Fitting a minibinder to YtxJ

An oily patch surrounded by charged and polar groups poses an awkward chemical problem: a binder has to cover it without stranding the neighbors away from water. That was the problem at this site on the bacillithiol system protein YtxJ, from unclassified Planctomycetota. All structures and binding outcomes here were computed, and none came from an experiment.

The target, possibly one domain of the protein: MTTSREIQLPSDPAAAAAALREASMETDVVVFKKSPICPVSTRAEFEFKTWLKSVPDSETTRFAMIDVIAEKPLARGLTAELGIDHQSPQALWFSGGEMSWHDSHGALTRDRFAAGAGA

The 65-residue starting binder: SREAFARFVERMLREMARRNPRAFKRFLELYKDDQNLPPDASDEEVMQAYIKNMERLFDLLAAGQ

The predicted pose of the binder on its target:
């Protein structure tokens, strides 16, 4: 089910932020926060998964998924730990031990993900 | 068109509200929290916010297609 590039986050928000920063020292990590009740999230998730399928096997970027309804404490606590507002849908890109960018809603396109940390 | 789509969505939402008002109220409360809408937003205000989000989706699909 889960690809080798998917990582699982701790449910504790501070631990999740630490895990993301640490993991991003090895490879970039993108977190995709999705909402099952937000229509824009469905489109953004399609874009994200389309990008994931398009990357070559040599691609080392890893990812994590958060359901903002089912995992609300993690979804809200993680963005609080990072000092940013919660959005739904939302993507967080980590590189070199820090969050490189975050964006939400219509900005979440396959081209945005393909640009990686350097957008 | 966007306007016709929005009217369709509104008709659907109002029909759902009539058929199952308790479930619809729970949906609006969940959506209000999910989207960080003001806690004191009325049901009508939350419903209109959802419709605007659907209009945004319509625009995104039109631009991306």
């Amino acid at each position: 089910m889960t690809t080798s590039r998917e990582i699982q986050l701790p449910s504790d928000p501070a631990a999740a932020a630490a895990a993301l920063r640490e993991a991003s020292m090895e490879t970039d990590v993108v977190v995709f926060k999705k909402s099952p009740i937000c229509p824009v999230s469905t489109r953004a998730e399609f874009e994200f998964k389309t990008w994931l399928k398009s990357v070559p096997d040599s691609e080392t970027t890893r990812f994590a998924m958060i359901d903002v309804i089912a995992e609300k404490p993690l979804a809200r606590g993680l963005t609080a730990e990072l000092g940013i507002d919660h959005q739904s849908p939302q993507a967080l890109w980590f590189s070199g031990g820090e969050m490189s960018w975050h964006d939400s809603h219509g900005a979440l396109t396959r081209d945005r993900f393909a640009a990686g940390a350097g957008a | 068109s966007r306007e016709a789509f929005a009217r369709f969505v509104e008709r659907m939402l109002r029909e759902m509200a009539r058929r199952n008002p308790r479930a619809f109220k729970r949906f609006l409360e969940l959506y209000k929290d999910d989207q960080n809408l003001p806690p004191d937003a009325s049901d009508e205000e939350v419903m209109q916010a959802y419709i605007k989000n659907m209009e945004r989706l319509f625009d995104l699909l039109a631009a991306g297609q």

The starting design had no reliable pose on the target, so its contacts were unknown. The first step swapped Leu57→Ile in the binder's third helix. Predicted affinity fell. This variant had no dependable pose either, leaving no contacts to explain why.

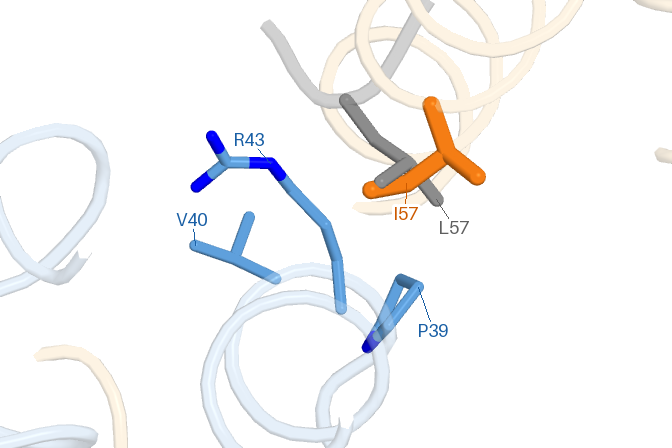
Leu57→Ile near target Pro39, Val40 and Arg43, with the old side chain gray, the new one orange and target residues blue. Here and below, any dashes link polar atoms that lie close in one sampled model; only those that persist from model to model count as bonds in the text.

Step two, again from the start, combined Tyr31→His in the second helix, Asn36→Gln in the following loop and Leu57→Val. The thing to know about this trio is that it weakened the predicted interaction. The pose remained uncertain, and no single swap could be blamed.

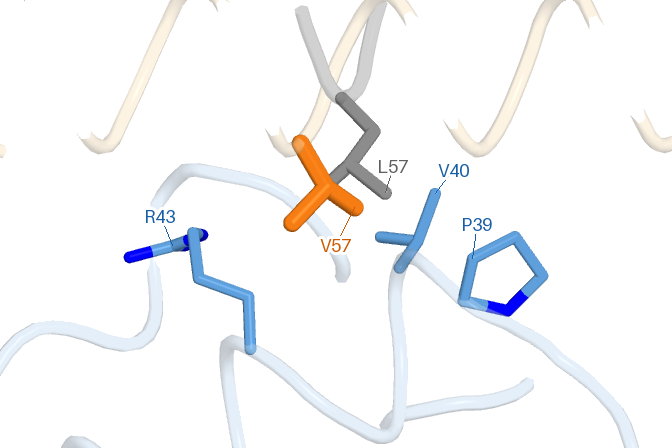
Leu57→Val near target Pro39, Val40 and Arg43.

Step three tried Asp34→Asn in the second helix and Asn53→Lys in the third. With these, the binder was predicted to bind less tightly. Both made it more positive, but without a trustworthy pose the cause stayed open.

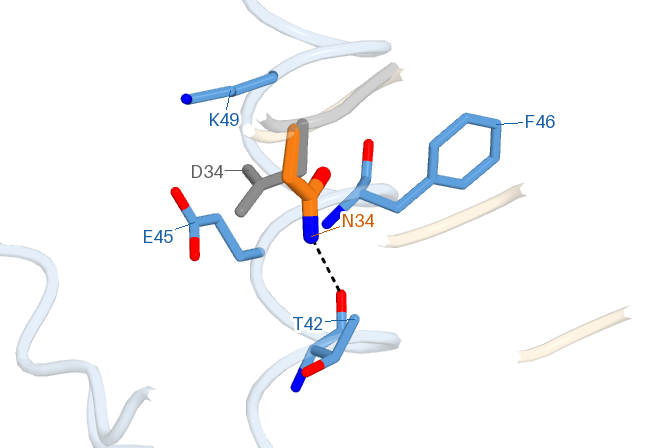
Asp34→Asn near target Thr42, Glu45, Phe46 and Lys49, with the old binder laid onto the new pose.

Step four paired Asn36→Gln with Arg56→Val in the third helix. The way I see it, this was a large gain for predicted binding, and it became the best design so far. A credible pose emerged, with Gln36 hydrogen-bonded to the backbone of target His86 and Val56 resting against target Val40. Glutamine reaches farther than asparagine, and valine probably suited an oily neighbor better than a long, charged arginine, though neither swap was tested alone.

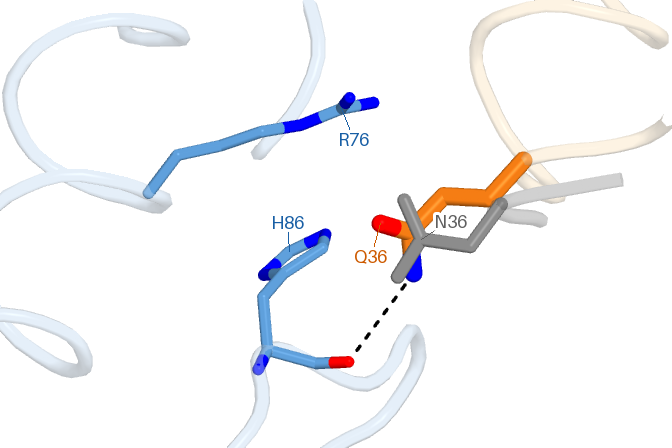
Asn36→Gln near target Arg76 and His86.

Step five made Leu57→Asp, replacing a leucine that now lay against target Pro39 and Arg43. The swap sharply weakened predicted binding, and the pose became unreliable. Despite the nearby arginine, this spot probably needed a hydrocarbon, since burying a carboxylate is costly.

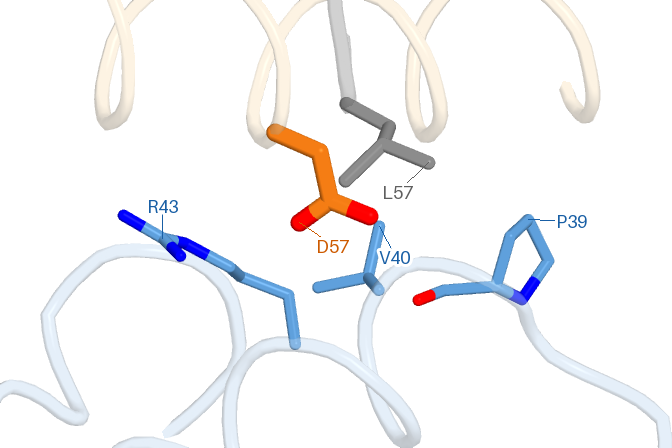
Leu57→Asp near target Pro39, Val40 and Arg43.

Step six combined Arg2→Glu, Glu29→Asp and Asn53→Asp. Binder positions 2 and 29, in the first and second helices, had no lasting target contact, while Asn53 touched target Pro39 and Val40 and hydrogen-bonded to the Val40 backbone. The variant outperformed the best design so far in predicted binding, and all three swaps were kept.

Asp53 retained the packing but lost the hydrogen bond. Binder Tyr31 gained contact with target Cys38 and Pro39, and binder Gln35 with Cys38, while binder Leu60 left target Gly106. Closer seating of the second helix may have helped, as may extra negative charge near a site bearing several basic residues.

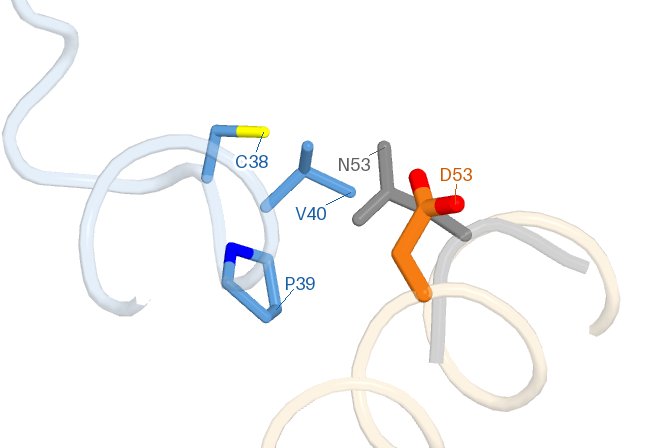
Asn53→Asp near target Cys38, Pro39 and Val40.

Step seven was Gln35→Pro, at the end of the second helix, where glutamine touched target Cys38 and hydrogen-bonded to the backbone of Ser88. Predicted affinity dropped steeply, and no convincing pose remained. Proline cannot reproduce glutamine's side-chain hydrogen bonding, and its ring may also have distorted the helix.

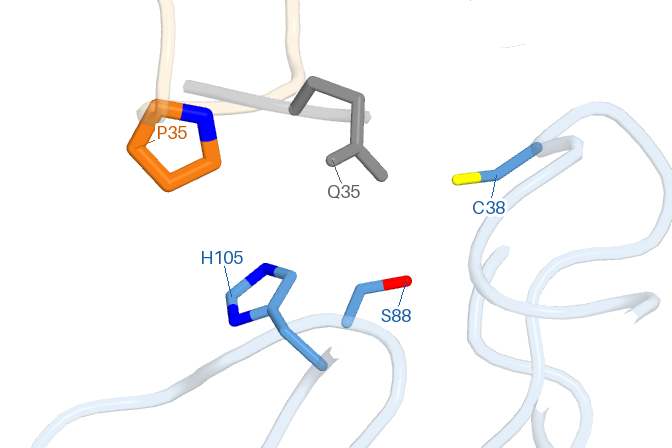
Gln35→Pro near target Cys38, Ser88 and His105, with the variant laid onto the earlier design's pose.

Step eight paired Asp34→Gln with Leu57→Tyr. Asp34 had hydrogen-bonded to target Ser35 and touched Ile37, while Leu57 sat against Pro39, Thr42 and Arg43. What mattered was that the pair greatly weakened the predicted interaction, leaving the pose uncertain. Both replacements were larger, so either could have crowded a close fit.

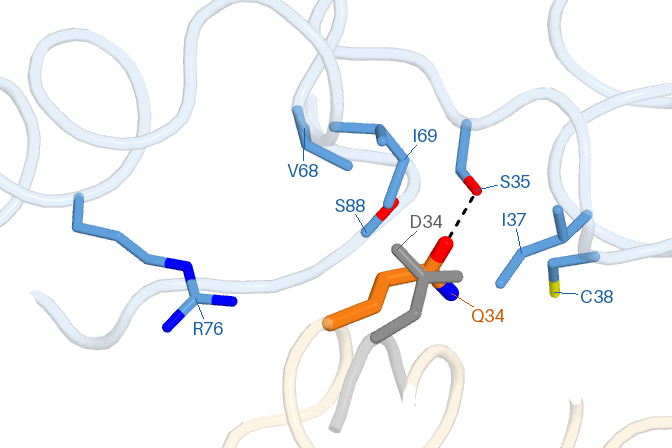
Asp34→Gln near target Ser35, Ile37, Cys38 and Ser88.

Step nine swapped Leu60→Phe, farther along the third helix, where leucine touched target Phe46. With phenylalanine, the binder was predicted to bind more tightly, and the swap was carried forward. The ring lay against target Arg43 and Glu47 as well as Phe46. Its broad face probably covered both the aromatic neighbor and the hydrocarbon stems of the charged residues.

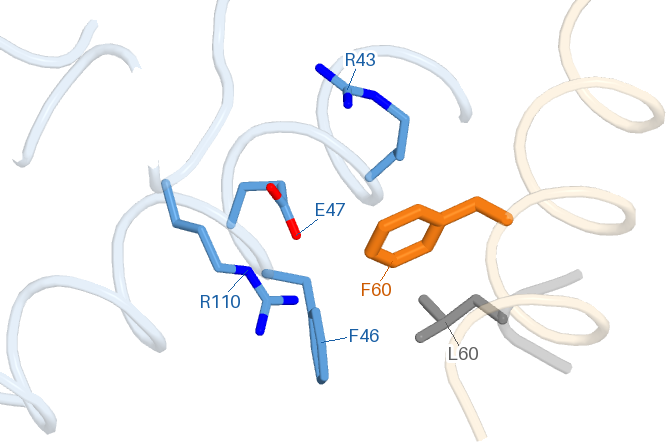
Leu60→Phe near target Arg43, Phe46, Glu47 and Arg110.

Step ten tried Phe60→Tyr against those same target residues. I read this as roughly a non-event for predicted binding, and phenylalanine stayed. Tyrosine preserved the packing and added a hydrogen bond to target Glu47, which may only have repaid the cost of taking both partners away from water.

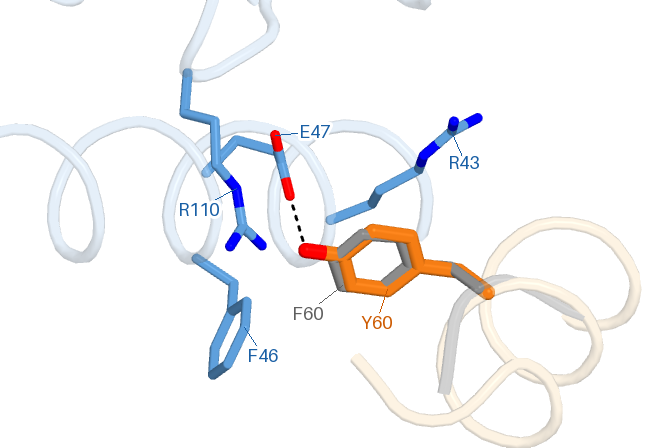
Phe60→Tyr near target Arg43, Phe46, Glu47 and Arg110.

Step eleven combined Gln35→Glu, Gln36→Met and Leu57→Met. The glutamines had bonded to the target backbone at Ser88 and His86, and the leucine had covered Pro39, Thr42 and Arg43. Together the swaps severely weakened predicted binding, and the binder lost its defined pose. Neither glutamate nor methionine can donate a side-chain hydrogen bond as glutamine does, a plausible cause, although Met57 may have contributed.

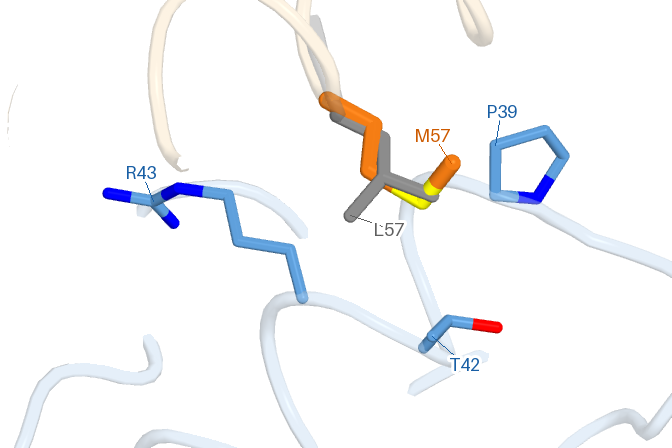
Leu57→Met near target Pro39, Thr42 and Arg43.

Step twelve paired Asp33→Ser with Tyr50→Leu. Asp33, in the second helix, formed salt bridges with target Lys72 and Arg76, and its backbone hydrogen-bonded to Arg76. Tyr50, in the third, touched target Pro39. The variant fell far short of the best design so far in predicted binding.

Ser33 only grazed the basic pair, while Leu50 still reached Pro39. Binder Tyr31 lost target Ile37, Cys38 and Pro39, and new contacts from binder Phe27 to Ile37 and binder Asp34 to Ser88 evidently did not compensate. I suspect the missing charge, but the smaller residue at 50 could also have shifted the packing.

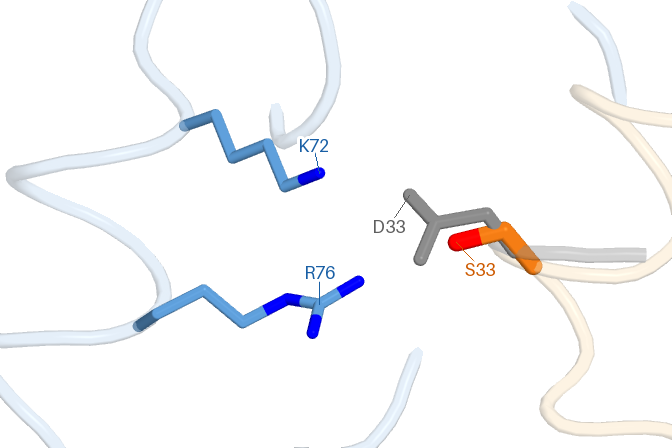
Asp33→Ser near target Lys72 and Arg76.

Step thirteen made Leu30→Phe and Tyr31→Arg in the second helix. Leu30 had nestled against target Ile37 and Ile69, and Tyr31 against Ile37, Cys38 and Pro39. Predicted affinity was badly compromised, with no dependable pose. A charge facing that oily stretch was a likely liability, and the bulkier Phe30 may have been another.

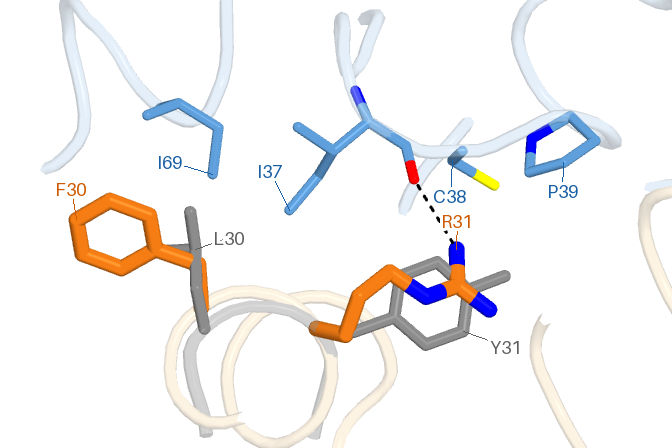
Tyr31→Arg and Leu30→Phe near target Ile37, Cys38, Pro39 and Ile69.

Step fourteen combined Gln36→Arg, at the contact with the target's His86 backbone, and Phe60→Tyr, beside Arg43, Phe46 and Glu47. The pair left the predicted interaction about the same, so neither was kept. Arg36 maintained the hydrogen bond and also leaned on His86, Tyr60 again bonded to Glu47, and binder Val56 gained contact with Arg43. Since Tyr60 alone had changed little, position 36 seemed to tolerate another long hydrogen-bond donor.

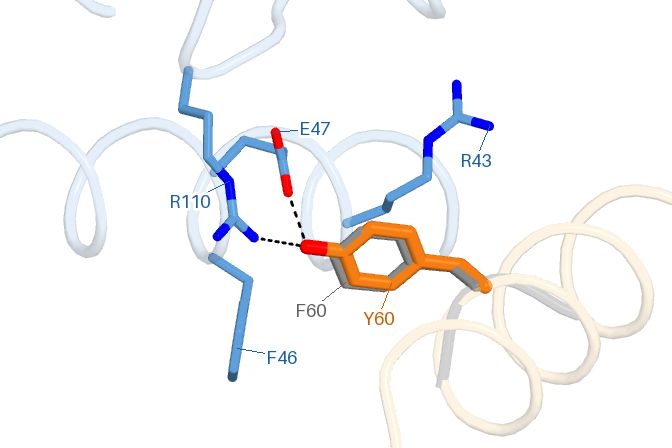
Phe60→Tyr near target Arg43, Phe46, Glu47 and Arg110.

Step fifteen tried Asp33→Gln, Asp34→Tyr and Asp53→Arg. These aspartates had engaged, respectively, target Lys72 and Arg76, Ser35 and Ile37, and Pro39 and Val40. With the three swaps, the binder was predicted to bind far less tightly and had no reliable pose. Lost salt bridges, added bulk and a more positive surface were all possible causes.

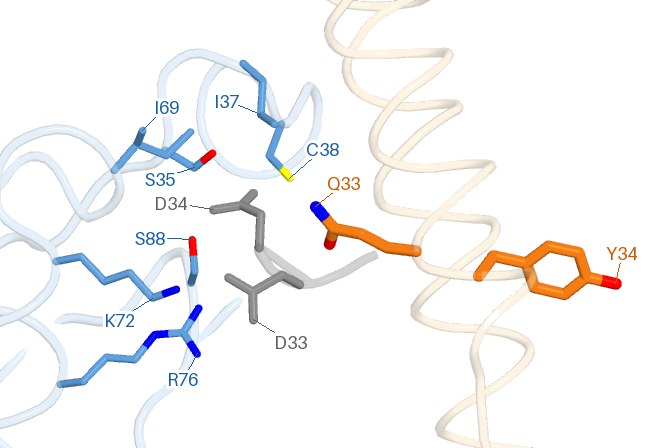
Asp34→Tyr and Asp33→Gln near target Ser35, Ile37, Lys72 and Arg76, with the variant laid onto the earlier design's pose.

Step sixteen paired Leu30→Phe with Val56→Tyr, replacing residues that touched target Ile37 and Ile69, and Val40, respectively. To my eye, this was a large loss for predicted binding. Yet both rings kept those contacts, and Tyr56 added Arg43, so the contacts did not explain it. Crowding was possible at either position.

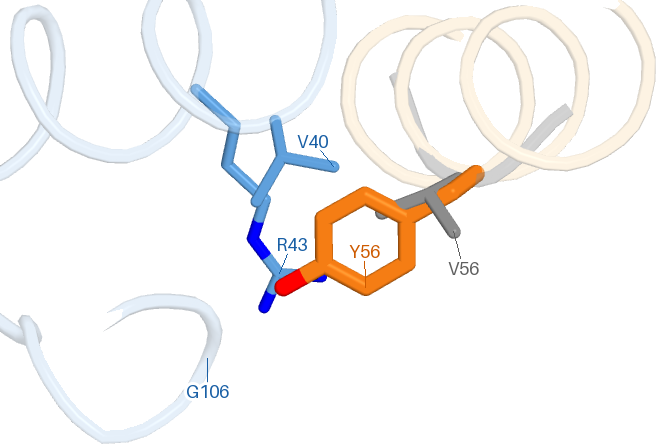
Val56→Tyr near target Val40, Arg43 and Gly106.

The best design overall came from step nine and carried Arg2→Glu, Glu29→Asp, Asn36→Gln, Asn53→Asp, Arg56→Val and Leu60→Phe. It had a confidently modelled interface and far better predicted binding than the start.

Its sequence: SEEAFARFVERMLREMARRNPRAFKRFLDLYKDDQQLPPDASDEEVMQAYIKDMEVLFDFLAAGQ

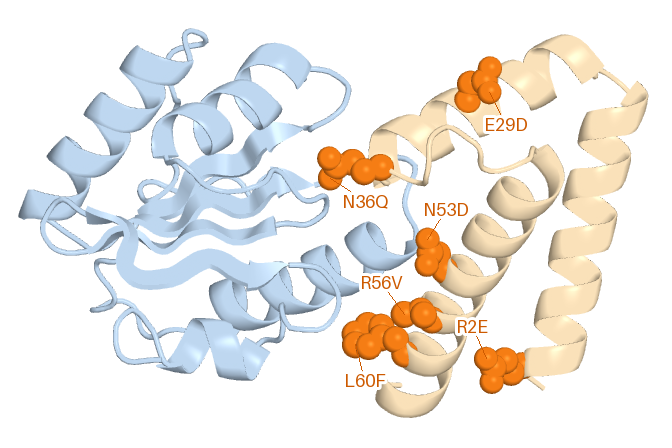
The final complex, with the target pale blue, the binder pale orange and the side chains that differ from the start as orange spheres.

The predictions favored a close, largely hydrophobic cover over the target's Ile37 to Val40 stretch, supplied by binder Leu30, Tyr31, Tyr50, Met54, Val56 and Leu57, with Asp53 alongside. They also favored an aromatic ring at binder position 60 against target Arg43, Phe46 and Glu47. Around that core, the preferred binder had Asp33 facing target Lys72 and Arg76, a compact Asp34 bonding to Ser35, and Gln35 and a long donor at 36 reaching the backbone of Ser88 and His86.

The predictions argued most directly against aspartate at 57 and proline at 35. More tentatively, because those swaps came in groups, they disfavored removing the charge at 33, putting a positive charge at 31 or 53, or adding bulk at 30, 34, 56 or 57.